Scientist: The binder covers a patch of helix, loops and strands on a bacterial DUF5615 domain-containing protein, where hydrophobic side chains lie among aspartates and arginines.

The target sequence is: MRIKLDENLPAQLRSLFTESGHDAETVVDEGLGGASDVEVAAVCIGEERVLVTQDLDFSDIRTYPPAEHFGIVVFRLSTGARDAVLEVASILMERLDEASPRGQLWIVEGSRIRIRE

The starting minibinder, 76 residues long, is: QNRIIMTAEEIEEARPLFREAARARGSSLEAMDRIIDGMKEYAAAGIKVEVDFSDPGELYYNVWDAVFDAEEAAAQ

The two are predicted to dock like this:
């Protein structure tokens, strides 16, 4: 799957995605460090990539209508620790092998994923 | 208990508190303002907007819970 990782994610997460066979790159790799959320979302749409982030601001379906993008996946964890993101990453990868988030917002809350369309 | 079913007026009165909760979590104030406006619209339409104020350190996430629940209710 084609994936864009937001700049606030642990560096190890990209390696986990690529080792699982995904085409993953980061916002920083494209010189988009410090870009606004709207700019990041627009780049993901233009590149036909799933956006993966910890920024709940992307969960606003009025600003980011699910029908207009290729998938937004937001980690929503009660702790912001790097280890918490990595713990749930394997669950996310299993779900991405089974279903595409295209046209959907996925909120990853540990073992639970909430989906909005 | 500190879970409150809020009117649009009460949501507006809480705006500074919601903005501070977003700021404390490194979130955009502009994004939080859009979320607050959306919550007011749901409440004005008669959709329940219930926010848990029990723990100030969790308020930002509890606002999002209220938003997700209201969106789900509105889609029914």
């Amino acid at each position: 799957m084609r994936i864009k990782l937001d700049e606030n994610l642990p560096a190890q997460l990209r390696s986990l995605f690529t080792e699982s066979g995904h085409d993953a790159e980061t916002v920083v790799d494209e010189g988009l460090g410090g870009a606004s959320d709207v700019e990041v979302a627009a780049v993901c749409i233009g590149e036909e990539r799933v956006l993966v982030t910890q920024d709940l601001d992307f969960s606003d379906i009025r600003t980011y209508p699910p029908a207009e993008h290729f998938g937004i996946v937001v980690f929503r964890l009660s702790t912001g620790a790097r280890d918490a993101v990595l713990e749930v990453a394997s669950i996310l990868m299993e779900r991405l092998d089974e279903a595409s988030p295209r046209g959907q917002l996925w909120i990853v809350e540990g073992s639970r994923i909430r989906i909005r369309e | 208990q500190n879970r409150i079913i809020m009117t649009a007026e009460e949501i507006e009165e809480a705006r500074p508190l919601f903005r501070e909760a977003a700021r404390a979590r490194g979130s955009s104030l502009e994004a939080m303002d859009r979320i607050i406006d959306g919550m007011k619209e749901y409440a004005a339409a008669g959709i329940k907007v219930e926010v848990d104020f029990s723990d100030p350190g969790e308020l930002y996430y509890n606002v999002w819970d209220a938003v997700f629940d209201a969106e789900e209710a509105a889609a029914q």

Colleague: All the structures and binding effects we discuss are computed, not measured.

Scientist: How does mutating the binder's tyrosine 42 to tryptophan alter the interaction?

Colleague: The predicted interaction is essentially unaltered, so the start remains our reference, the best design so far. In helix 2, Tyr42 only grazes the target's Arg62, and the larger ring finds no lasting contact.

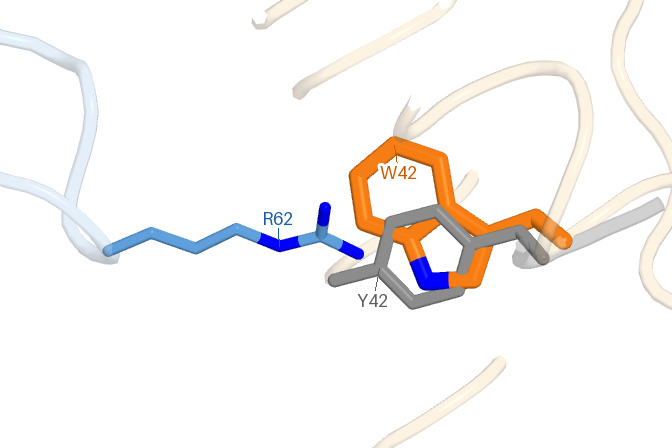
Tyrosine 42 to tryptophan near target Arg62, with the old side chain gray, the new one orange and target residues blue. Dashes in these pictures mark polar contacts in a single prediction; the discussion ignores those that don't recur across predictions.

Scientist: Would a design with glutamate 41 to asparagine and glutamate 71 to arginine beat the reference?

Colleague: Probably not; it is predicted to fall far short. Glu41 in helix 2 forms a salt bridge with target Arg62, while Glu71 in helix 3 pairs with target Arg116 and rests against Ile61. The mutant cannot be placed reliably on the target. Charge repulsion is plausible, but this design doesn't separate the mutations.

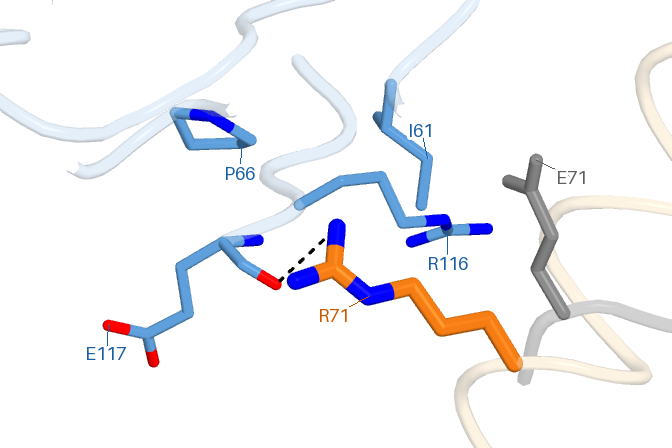
Glutamate 71 to arginine, with target Ile61, Pro66, Arg116 and Glu117.

Scientist: Would arginine 34 to glutamate disrupt binding?

Colleague: Yes, predicted binding weakens. From helix 2, Arg34 makes a salt bridge to the target's Asp60 and a hydrogen bond to its Thr63. Glutamate loses both and puts a negative charge near that aspartate, which probably repels it.

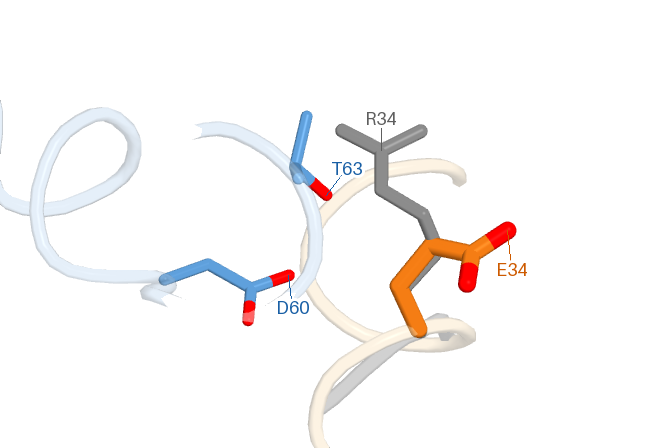
Arginine 34 to glutamate, with target Asp60 and Thr63.

Scientist: What does alanine 24 to arginine do to the interaction?

Colleague: It leaves the modelled interaction about the same. Neither side chain at this helix 1 position keeps hold of the target.

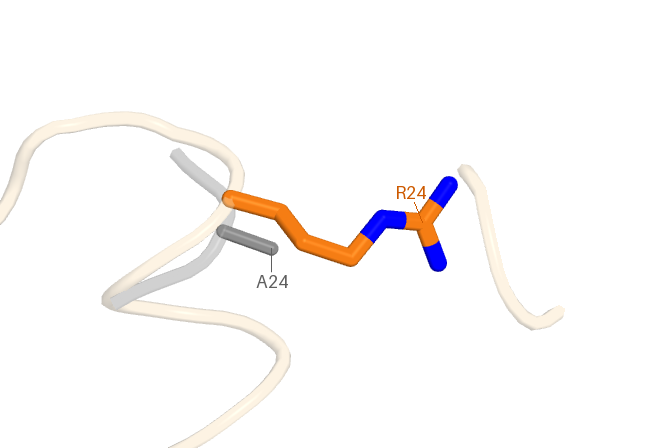
Alanine 24 to arginine, with no target residue close enough to draw.

Scientist: If glutamate 71 to leucine were built, would it outdo the reference?

Colleague: Probably not; it is expected to bind far worse. Leucine cannot replace the salt bridge to target Arg116, and again no dependable bound arrangement emerges. Hydrophobicity alone seems insufficient here, despite the target's nearby Ile61.

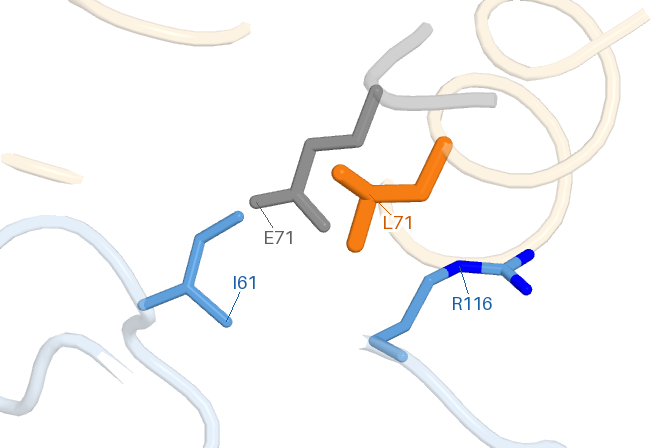
Glutamate 71 to leucine, with target Ile61 and Arg116.

Scientist: Would arginine 34 to histidine disturb binding?

Colleague: No, predicted binding looks undisturbed, and the reference stays. Histidine gives up the salt bridge to target Asp60, but keeps a hydrogen bond to target Thr63 and adds a backbone hydrogen bond with target Arg62. The positive charge appears dispensable.

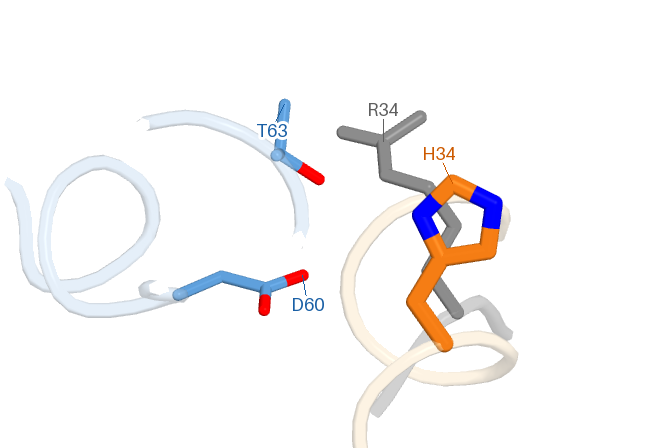
Arginine 34 to histidine, with target Asp60 and Thr63.

Scientist: How does glutamate 41 to methionine affect the interaction?

Colleague: The computed interaction hardly changes, so Glu41 stays. Methionine loses the salt bridge to target Arg62 and makes no stable replacement. That suggests the bridge contributes little, and that position 71 was the likelier problem in the earlier double mutation.

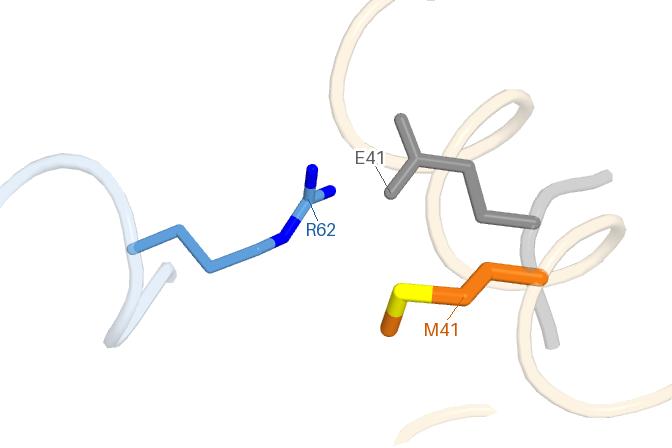
Glutamate 41 to methionine, with target Arg62.

Scientist: Would a design with tyrosine 61 to leucine beat the reference?

Colleague: Most likely, yes; predicted binding improves, and this becomes the reference. In helix 3, Tyr61 lies against target Leu56 and makes a backbone hydrogen bond with target Arg76. Leucine packs against that arginine instead, while the binder's Phe68 gains contact with target Leu56. The smaller side chain may let the helix settle more snugly.

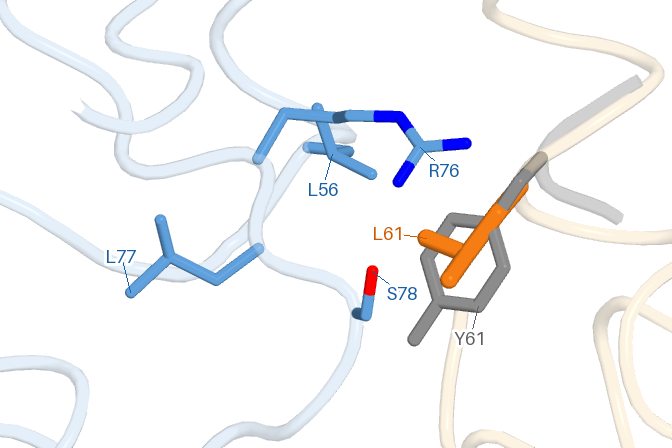
Tyrosine 61 to leucine, with target Leu56, Arg76, Leu77 and Ser78.

Scientist: Would tyrosine 60 to phenylalanine, together with leucine 61 to phenylalanine, disrupt binding?

Colleague: Yes, severely, according to the prediction. In helix 3, Phe60 still meets target Leu56 but lacks the hydroxyl for tyrosine's hydrogen bond to target Asp57. Phe61 touches more than leucine does, reaching the target's Leu56, Arg76 and Ser78. Meanwhile, binder Phe68 trades target Leu56 for Arg116, and binder Glu72 loses a salt bridge to target Arg114. Either mutation, or both, could be responsible.

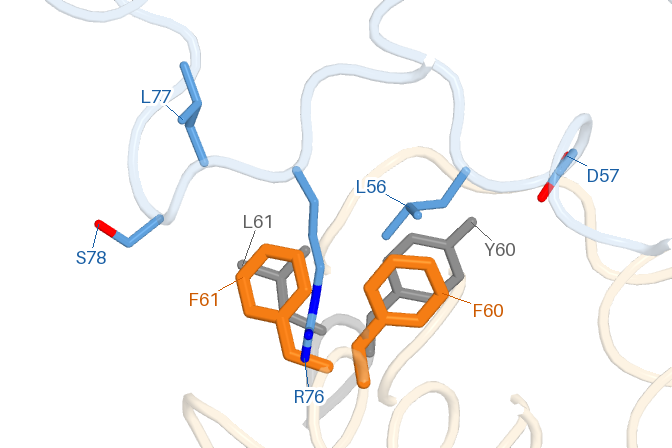
Tyrosine 60 and leucine 61 each to phenylalanine, with target Leu56, Asp57, Arg76 and Ser78.

Scientist: How does tyrosine 60 to lysine alter the interaction?

Colleague: The predicted interaction is greatly diminished. Lysine might seem a natural partner for target Asp57, yet it only brushes it. Tyrosine's hydrogen bond there and its packing against target Leu56 disappear, as does binder Ser27's hydrogen bond to the same aspartate. A flexible charge apparently cannot replace the ring and hydroxyl.

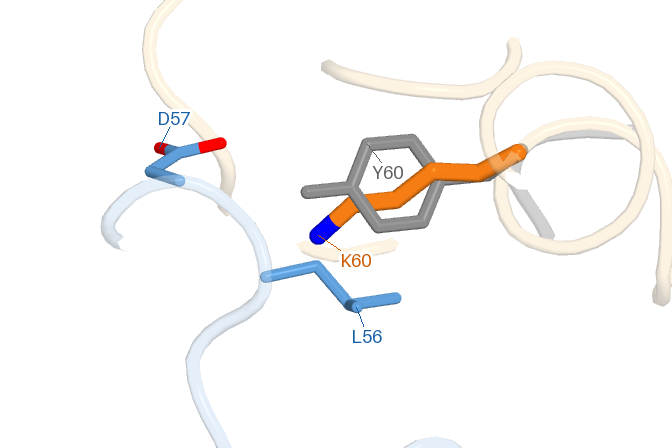
Tyrosine 60 to lysine, with target Leu56 and Asp57.

Scientist: Assuming aspartate 65 to asparagine were built, would it surpass the reference?

Colleague: Probably not; its computed binding is far weaker. Asp65 in helix 3 forms a salt bridge with target Arg76, though it also sits near the target's negative Glu109. Asparagine relieves that pairing of like charges but reduces the bridge to a hydrogen bond. The attraction seems to outweigh the repulsion. Binder Phe68 also loses target Leu56.

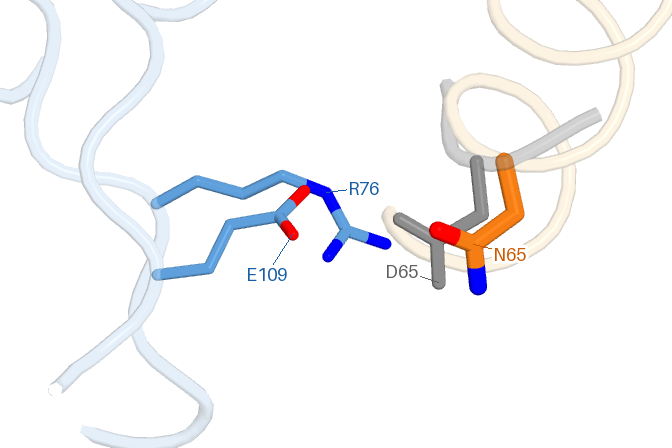
Aspartate 65 to asparagine, with target Arg76 and Glu109.

Scientist: Would serine 27 to glycine, with leucine 61 to tyrosine, disrupt binding?

Colleague: Yes, modelled binding declines. In the binder's loop, glycine drops serine's hydrogen bond to target Asp57; binder Ser28 gains one to that residue, while binder Tyr60 loses its own. Tyr61 returns to target Leu56 and binder Phe68 leaves it. Undoing the earlier leucine gain may explain the decline, though neither mutation is isolated.

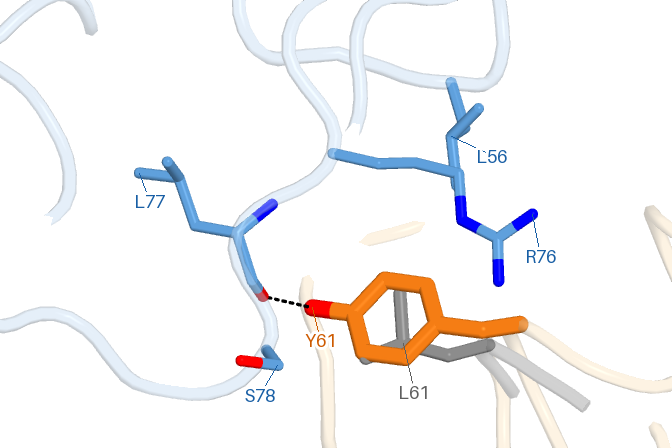
Leucine 61 to tyrosine, with target Leu56, Arg76, Leu77 and Ser78.

Scientist: What do leucine 61 to methionine and aspartate 65 to serine do together?

Colleague: They diminish the predicted interaction. Methionine adds contact with target Leu56 and a backbone hydrogen bond with target Arg76, but serine offers that arginine only a hydrogen bond in place of a salt bridge. The lost charge is a reasonable suspect, given the asparagine result, although methionine may contribute.

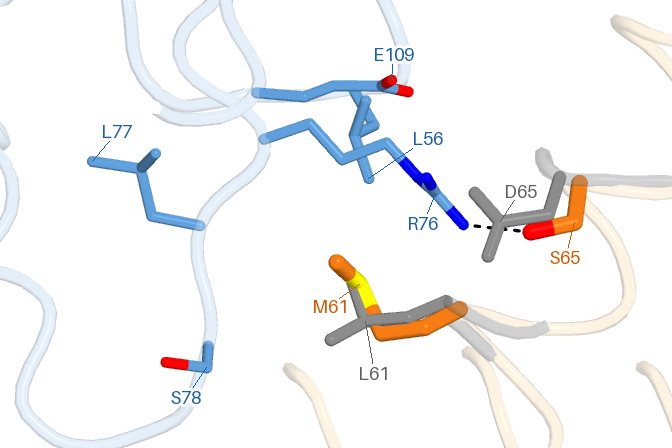
Leucine 61 to methionine and aspartate 65 to serine, with target Leu56, Arg76 and Glu109.

Scientist: Would a design with arginine 34 to asparagine beat the reference?

Colleague: Probably not; they are predicted to be even, so arginine stays. Asparagine replaces the links to target Asp60 and Thr63 with a hydrogen bond to the aspartate. As with histidine, an uncharged polar group seems adequate.

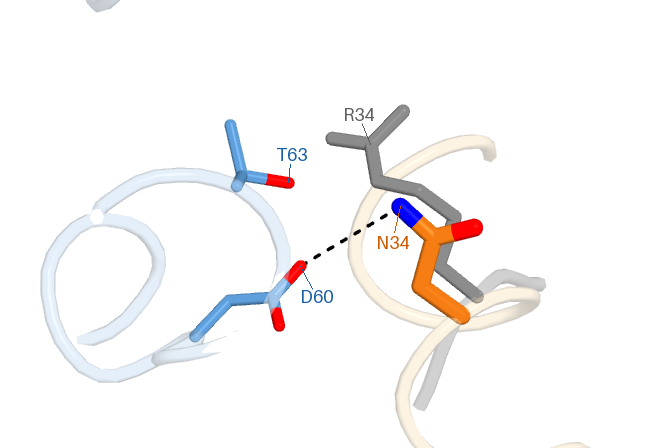
Arginine 34 to asparagine, with target Asp60 and Thr63.

Scientist: Would glutamate 13 to alanine disrupt binding?

Colleague: No, computed binding holds level, and the reference stands. Neither residue engages the target from this spot in helix 1. Binder Glu72 stops packing against target Arg116, at no evident cost.

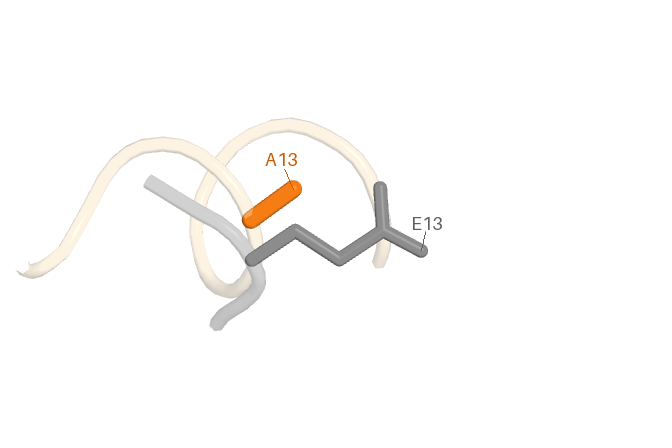
Glutamate 13 to alanine, with no target residue near enough to show.

Scientist: How do serine 27 to glycine and glutamate 71 to aspartate alter the interaction?

Colleague: The predicted interaction is enhanced, and both mutations enter the reference. Glycine again gives up the hydrogen bond to target Asp57, which binder Trp64 now leans against. The shorter Asp71 keeps its charge, switches its salt bridge from target Arg116 to Arg62, and nestles against target Ile61. That Arg62 also gains a hydrogen bond with binder Tyr42 and lets go of binder Glu41. The rearrangement may fit better, but neither mutation can take sole credit.

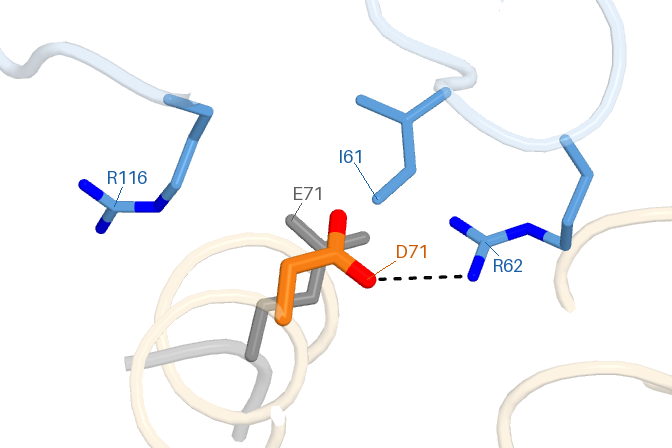
Glutamate 71 to aspartate, with target Ile61, Arg62 and Arg116.

Scientist: If arginine 34 to asparagine were built into this reference, would it bind better?

Colleague: Most likely, yes; it is predicted to improve binding and becomes the reference. Asn34 only skims target Asp60 and Thr63, where arginine makes a salt bridge and a hydrogen bond, so the contacts don't explain the gain. The same mutation is neutral in the previous reference, which suggests its effect depends on the surrounding sequence.

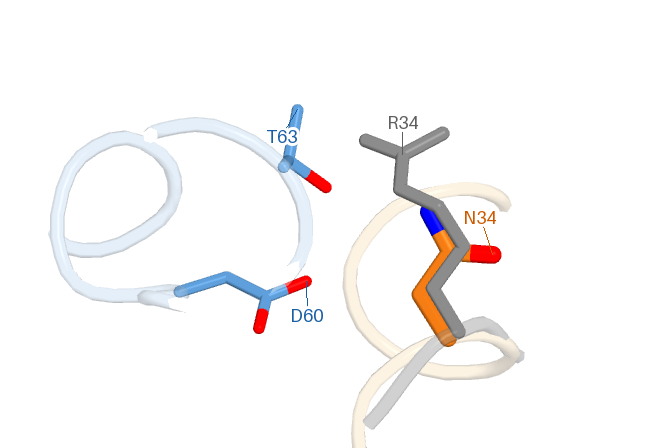
Arginine 34 to asparagine, beside target Asp60 and Thr63.

Scientist: Would glutamate 72 to glutamine, with alanine 75 to glutamate, disrupt binding?

Colleague: Yes, predicted binding weakens, so neither is kept. Near the end of helix 3, Glu72 forms a salt bridge with target Arg114 and lies against target Arg116, whereas glutamine only grazes the target's Ile115 and Arg116. Glu75 gains packing and a salt bridge with target Arg116, which alanine scarcely reaches. The new bridge apparently fails to repay the losses, though the effects aren't separated.

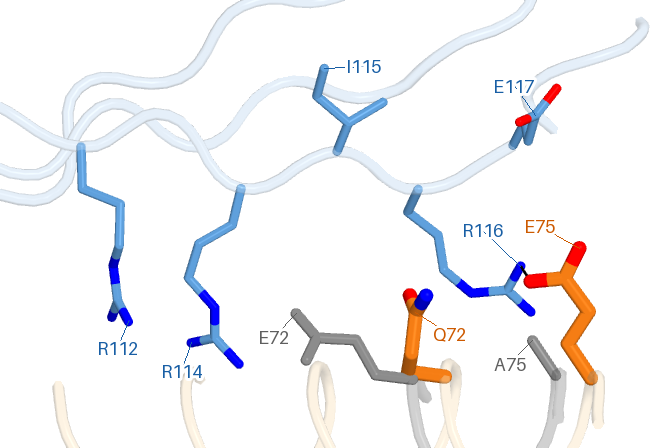
Glutamate 72 to glutamine and alanine 75 to glutamate, with target Arg114, Ile115 and Arg116.

Scientist: Which design is best overall?

Colleague: The one combining serine 27 to glycine, arginine 34 to asparagine, tyrosine 61 to leucine and glutamate 71 to aspartate. It is predicted to bind far better than the start, with a confidently modelled interface.

Its sequence is: QNRIIMTAEEIEEARPLFREAARARGGSLEAMDNIIDGMKEYAAAGIKVEVDFSDPGELYLNVWDAVFDADEAAAQ

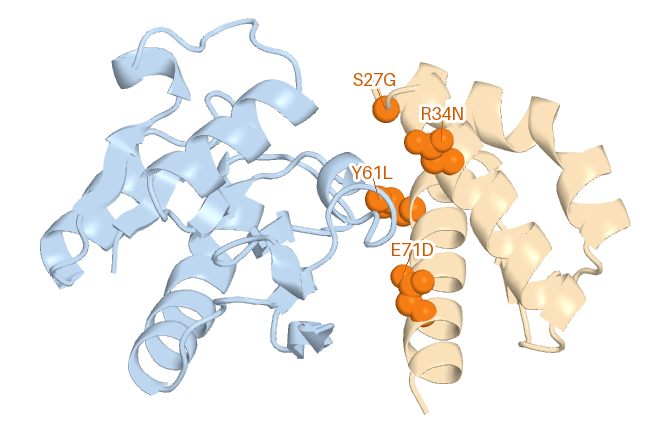
The whole final complex, with the target pale blue, the binder pale orange and side chains that differ from the start as orange spheres.

Scientist: What does this target want from a binder?

Colleague: The predictions favor a helix 3 that combines hydrophobic packing with acidic side chains. The binder's Trp64 covers the target's Leu56, Asp57, Ser59 and Asp60, and its Phe68 meets the target's Ser59, Ile107 and Arg114, though neither ring is varied here. The binder's Asp65 pairs with target Arg76, its Asp69 and Glu72 with target Arg114, and its Asp71 with target Arg62. From the loop and helix 2, the binder's Ser28, Ala31, Ile35 and Tyr42 add contacts with the target's Asp57, Asp60 and Arg62.

On the binder, the predictions favor leucine over tyrosine at 61, aspartate at 71 together with glycine at 27, and, in that setting, asparagine at 34. They also favor keeping Tyr60, although it isn't among the final design's main contacts. Positions 13, 24, 41 and 42 tolerate the single mutations tried. What they advise against is glutamate at 34, lysine at 60, shifting the acid from 72 to 75, and removing the negative charge at 65 or 71.